Side-chain replacements in a minibinder against GvpG

The target was gas vesicle protein GvpG from Brockia lithotrophica, possibly just one domain of it: MDAGTSDSIFYVRELLARFGARIYLGKRQWELEWMEEELDELFESGLILREEYLKAKRILSRELRELAHTSDVSESPAEGE

The starting design was a 74-residue minibinder: MSEEELIELLRRLFENFLKNFAEGFKTSLEFAKESGISLEELIEAAKESFERRFERLVRLMKREVEEFEKEEAQ

The two are predicted to dock like this:
């Protein structure tokens, strides 16, 4: 059984945590958007490699698309809790 | 969302922002101690970083309040 699926939001969180950025804001959409802005800042400051940046950006974009699709315009089980 | 839930969310958001920034600054100080980087330069950079991040936070909080107020005006 192969459990080596590591290209996930965990990669982005671990990358940001190396620079002391742990992002818990109380809503997943906010956290993903904040992570993207932190990632952009690290890249502009030259603190991460282009390959790391591009990989993390791909992961965040996928997560944001999946969040929007799951929530659909009017469906949101997490909101309806 | 109720007004009480909004207030609690804003409070937690602000608190988490401060904790996150404090941890990042602590990490930077430890790095500077090991690397010999100027503390004055580090503090000035932290001020600029705080200002940018605080502006993001303020925009996010204002949007949440505006959305809440629109729902009440309906």
């Amino acid at each position: 059984m192969d459990a080596g699926t590591s290209d996930s939001i965990f990669y982005v969180r671990e990358l940001l945590a190396r620079f002391g950025a742990r992002i818990y804001l109380g809503k997943r959409q906010w956290e993903l958007e904040w992570m993207e802005e932190e990632l952009d800042e690290l890249f502009e400051s030259g603190l991460i490699l282009r390959e790391e940046y591009l990989k993390a950006k791909r992961i965040l974009s996928r997560e944001l698309r999946e969040l929007a699709h799951t929530s659909d315009v009017s469906e949101s089980p997490a909101e309806g809790e | 969302m109720s007004e009480e839930e909004l207030i609690e969310l804003l409070r937690r958001l602000f608190e988490n922002f401060l904790k996150n920034f404090a941890e990042g600054f602590k990490t930077s100080l430890e790095f500077a101690k090991e690397s010999g980087i100027s503390l004055e330069e580090l503090i000035e950079a932290a001020k600029e970083s705080f200002e940018r991040r605080f502006e993001r936070l303020v925009r996010l909080m204002k949007r949440e309040v505006e959305e809440f107020e629109k729902e009440e005006a309906q």

The site combined a target loop, G20 to K27, with a helical stretch carrying W30, W34 and several glutamates. Binder helix 1 lay against the loop and both tryptophans, while helix 2 met the same tryptophans and paired its arginines with target E37, E38 and E41. All structures and binding effects described here were computed, and none was measured.

1. F17L replaced a helix 1 phenylalanine that rested against target W34. The replacement appeared to compromise predicted binding, so the starting design remained the current lead. The mutant could not be placed reliably on the target, but leucine may have been a poor substitute for a broad aromatic ring next to tryptophan.

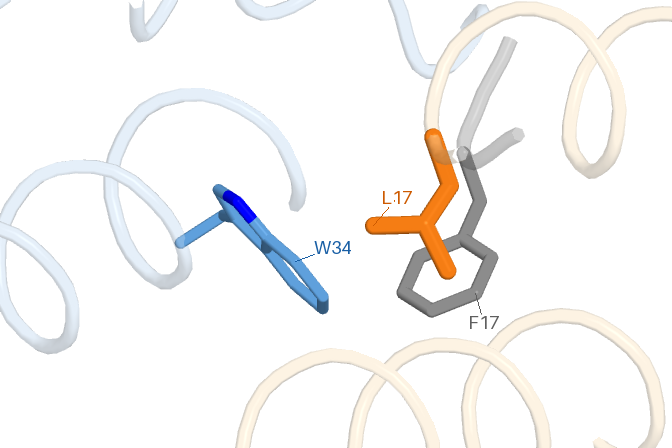
F17L beside target W34, with the old side chain in gray, the new one in orange and target residues in blue. Only one of the repeated predictions is pictured each time, with dashes for its possible hydrogen bonds; some don't hold up in repeat predictions, and the text doesn't count them.

2. E23F changed a helix 1 glutamate that only grazed target G20 and R22. This mutant was predicted to bind better than the current lead and took its place. F23 settled against both loop residues. Glycine leaves its backbone exposed and arginine has a long aliphatic stem, which probably gave the ring a surface to cover.

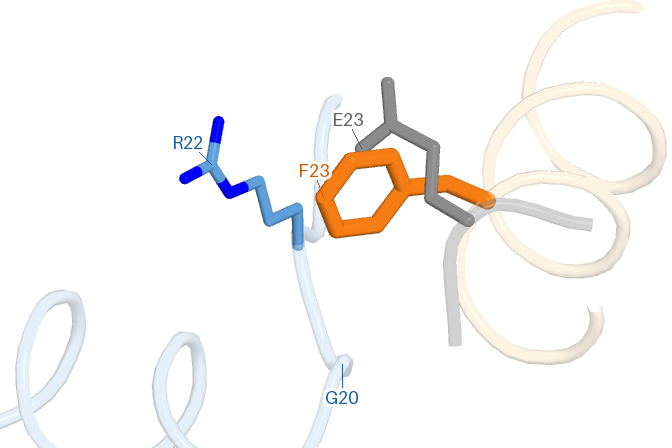
E23F beside target G20 and R22.

3. F17H and L57V altered one residue on each binder helix, both of which touched target W34. The variant was predicted to bind the target far worse and was dropped. No dependable pose emerged. A more polar ring and a shorter aliphatic side chain plausibly stripped hydrophobic cover from W34, though their effects could not be separated.

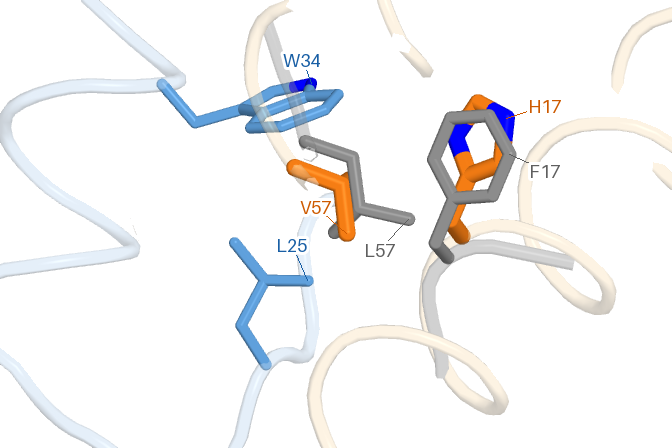
F17H and L57V laid onto the earlier design's pose, with target L25 and W34.

4. R56H replaced a helix 2 arginine that lay against target W34 and E37 and formed salt bridges with target E38 and E41. The modelled interaction lost much of its strength against the current lead, and R56 stayed. The mutant's placement was uncertain. Histidine, shorter and mostly uncharged, probably could not both cover the tryptophan and reach the glutamates.

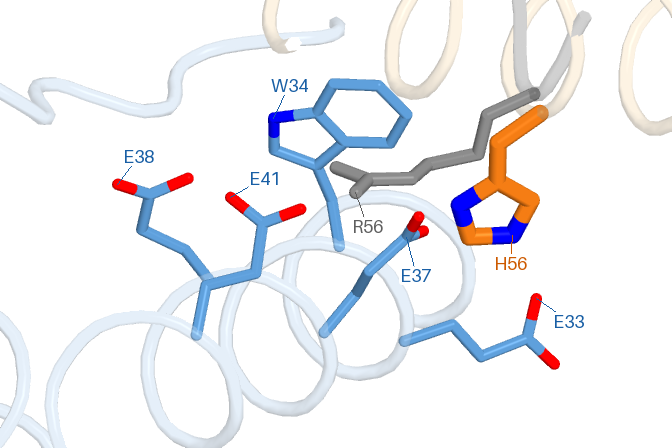
R56H among target E33, W34, E37, E38 and E41.

5. N16V came with R53L. On helix 1, N16 had touched target Y24 and L25 and hydrogen-bonded to the L25 backbone; on helix 2, R53 had contacted target W34 and formed salt bridges with E38 and E41. Predicted affinity went sharply down, and neither replacement was kept. There was no trustworthy pose to inspect. Removing polar contacts from both helices at once may have been costly, but either change could have dominated.

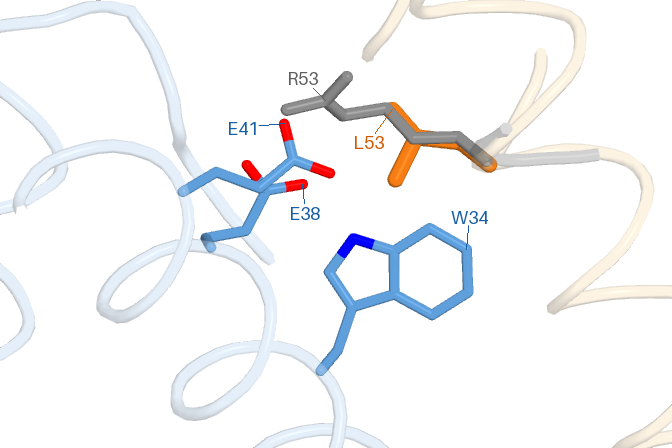
R53L laid onto the earlier design's pose, with target W34, E38 and E41.

6. L60I swapped a helix 2 leucine touching target W30 for its isomer. In the calculations this appeared to boost binding, and it was carried forward. I60 reached both target W30 and W34, although binder N16 lost contact with target Y24 and binder F23 with target G20. Branching nearer the backbone seemingly gave a better fit to the pair of rings.

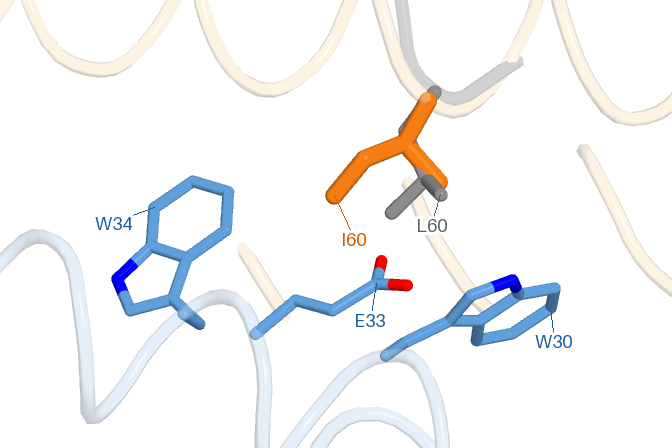
L60I beside target W30, E33 and W34.

7. L9M and N16R both fell on helix 1, where L9 touched target W30 and N16 held target L25 through packing and a backbone hydrogen bond. Versus the current lead, the mutant was expected to bind better, so both were kept. M9 still met W30, while R16 gave up the hydrogen bond and lay along target Y24 and L25. Wider loop coverage or methionine's flexibility could have helped; neither was tested alone.

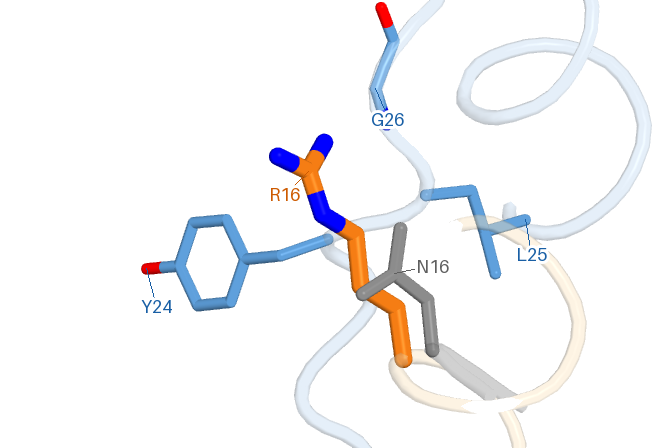
N16R beside target Y24, L25 and G26.

8. F23E and I60Y changed the ring resting on target G20 and R22 and the isoleucine spanning target W30 and W34. The variant was computed to bind the target far worse and was discarded. E23 merely brushed R22, and binder T27 lost its contact with G20, while Y60 touched target L25 and both tryptophans. Undoing the earlier gain at position 23 probably contributed, and tyrosine may also have been too bulky.

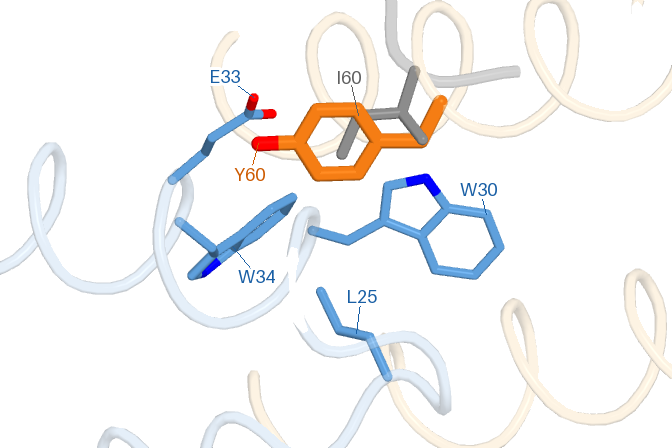
I60Y among target L25, W30, E33 and W34.

9. E30K and R53K changed a helix 1 glutamate with no lasting target contact and the arginine that met target W34, E38 and E41. The modelled interaction kept roughly the strength of the current lead, which stayed in place. K30 found no steady partner, and K53 retained W34 and the E38 salt bridge but lost E41. Either both changes mattered little or they offset each other.

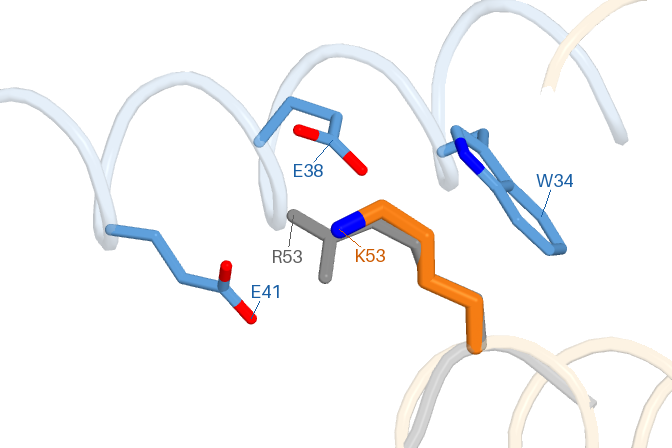
R53K from the double mutant, with target W34, E38 and E41.

10. R53K alone replaced the same arginine, with its packing against target W34 and its two salt bridges. Predicted affinity was essentially flat, and the lead was unchanged. Lysine again held target W34 and E38 without E41. That bridge therefore seemed dispensable at this position, and E30K had probably done little.

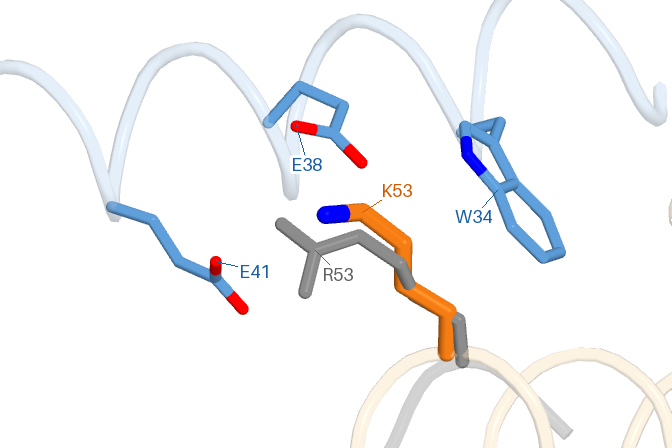
R53K alone, with target W34, E38 and E41.

11. N20G removed a helix 1 side chain that touched target R22 and hydrogen-bonded to the backbone of target R22 and Y24. The replacement appeared neutral for predicted binding and was not adopted. The new glycine only skimmed R22, so the contacts did not explain the tolerance. Perhaps those hydrogen bonds gained little over bonds to water.

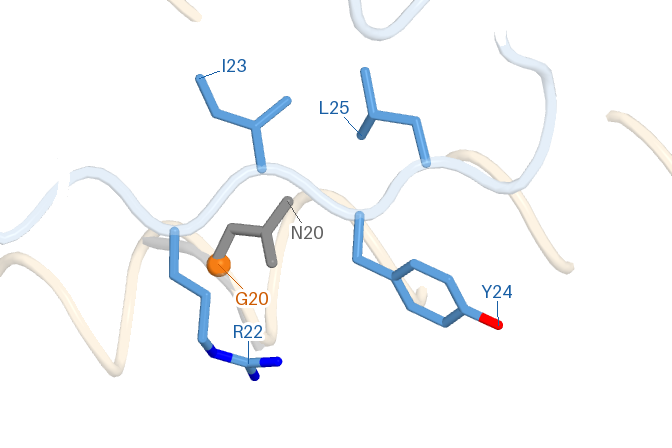
N20G beside target R22, I23, Y24 and L25.

12. I60V trimmed one carbon from the residue contacting target W30 and W34. Against the current lead, the mutant was predicted to bind far worse, and I60 stayed. V60 reached only W34. Elsewhere, binder R56 gained packing against target E38, and binder T27 parted from target G20. Valine branches as isoleucine does, so the likely problem was insufficient reach toward W30.

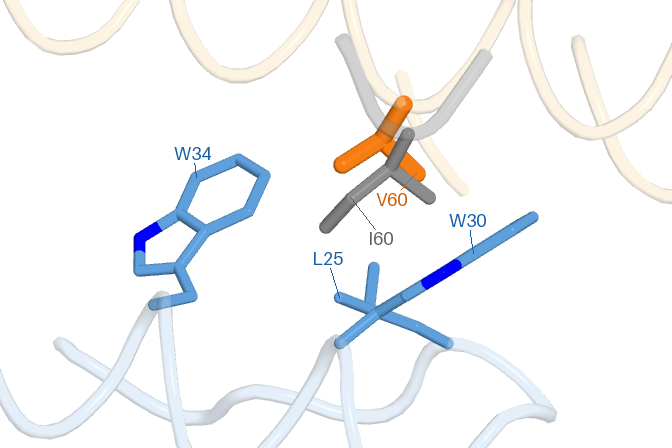
I60V with the old binder laid onto the new pose, showing target L25, W30 and W34.

13. R16N and R63K replaced two arginines, the first lying on target Y24 and L25 and the second, on helix 2, forming a salt bridge with target E33. The variant was expected to bind the target worse and was set aside. N16 touched L25 and recovered its backbone hydrogen bond but missed Y24, and K63 had no stable contact. Reduced loop coverage, the lost bridge or both could have been responsible.

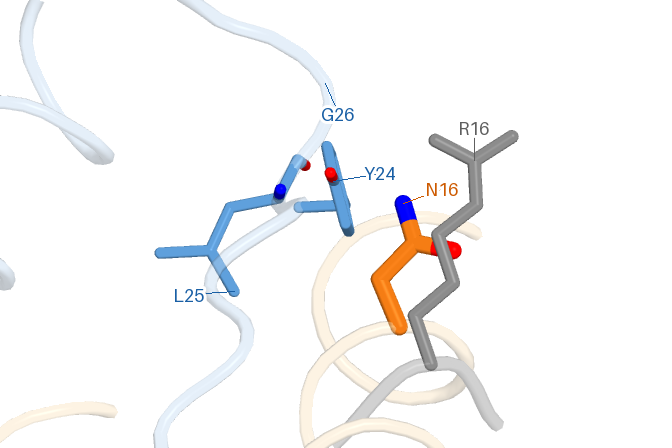
R16N beside target Y24, L25 and G26.

14. F23Y added a hydroxyl to the ring on target G20 and R22, while E64D shortened a helix 2 glutamate that paired with target K27 and both touched and hydrogen-bonded to target W30. The modelled interaction was far weaker than the current lead's, and neither change was kept. Y23 preserved its contacts, and D64 held W30 but lost K27. The missing salt bridge was the visible suspect, although a penalty from the hydroxyl could not be excluded.

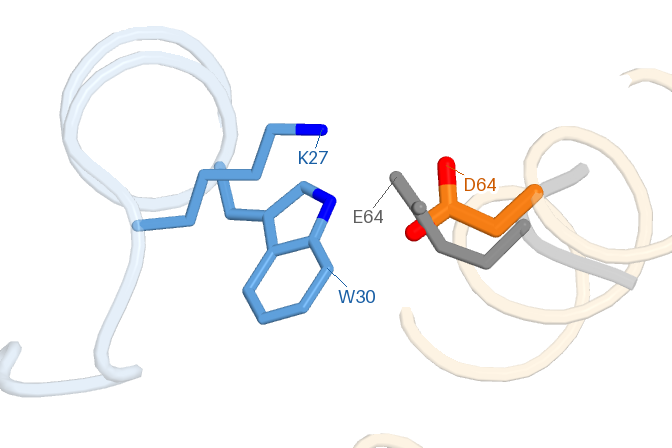
E64D beside target K27 and W30.

15. F23R put arginine in place of the phenylalanine covering target G20 and R22. Predicted affinity went down, so F23 remained. R23 scarcely reached R22, and binder T27 lost target G20. As with glutamate, a charged side chain seemed to cover this patch poorly, and repulsion from R22 may have added to the cost.

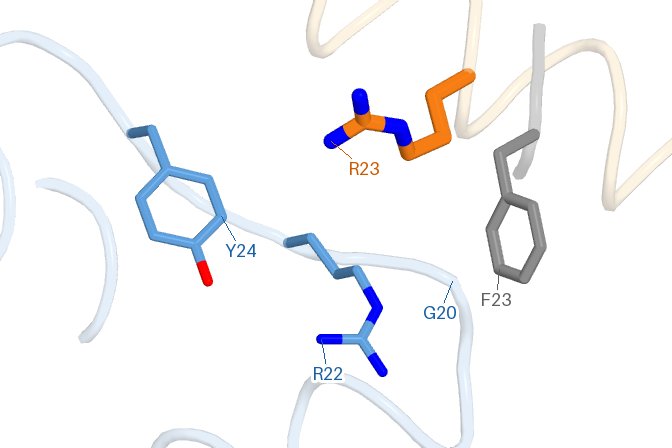
F23R beside target G20, R22 and Y24.

16. R53W and E72Q changed two helix 2 residues: the arginine contacting target W34, E38 and E41, and a glutamate without a steady target partner. The pair appeared to boost predicted binding and became the current lead. W53 gave up both salt bridges but packed against target I23, W34 and E38 and hydrogen-bonded to E38. Q72 made no regular contact, so the larger ring surface was the likelier cause, though it was not tested separately.

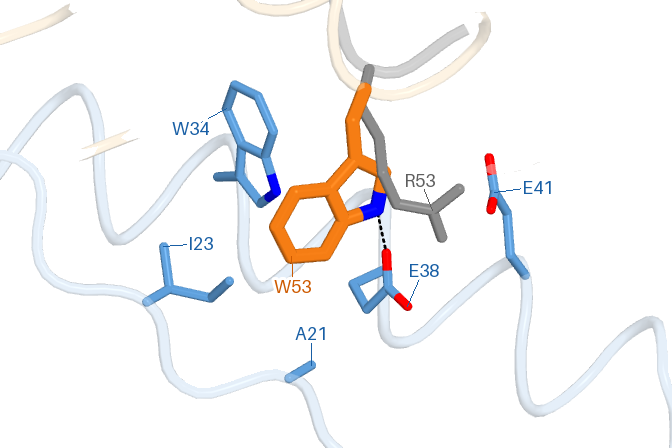
R53W among target A21, I23, W34, E38 and E41.

The best design overall carried L9M, N16R, E23F, R53W, L60I and E72Q, had a confidently modelled interface, and was predicted to bind far better than the start: MSEEELIEMLRRLFERFLKNFAFGFKTSLEFAKESGISLEELIEAAKESFERWFERLVRIMKREVEEFEKEQAQ

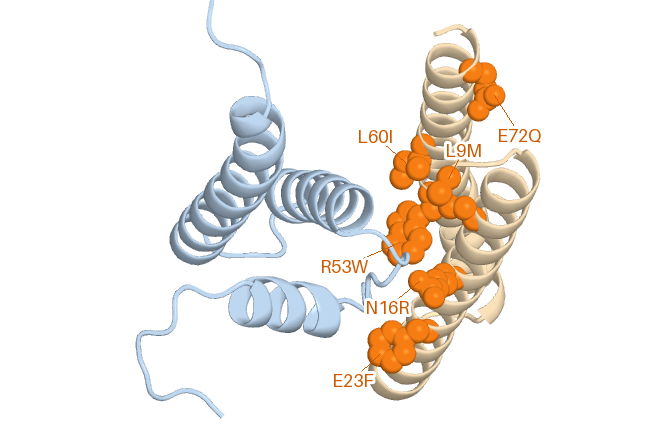
The whole final complex, with the target in pale blue, the binder in pale orange and side chains that differ from the start as orange spheres.

Taken together, the predictions favored close hydrophobic cover of target W30 and W34, supplied by binder M9, L13, F17, W53, L57 and I60. The clearest preferences were phenylalanine over leucine at 17 and isoleucine over leucine or valine at 60. Against the target loop, they favored phenylalanine at binder 23 and, less certainly, arginine at 16. Around this core they favored long charged side chains: R56 facing the target glutamates and, on evidence from double mutants only, R63 facing target E33 and E64 facing target K27. Binder position 53 accepted lysine and seemed best as tryptophan, while 20 and 30 tolerated the changes tried. The things to avoid were smaller side chains against the tryptophans, charge at 23, and shortening the salt-bridging residues at 56 and probably 63 and 64.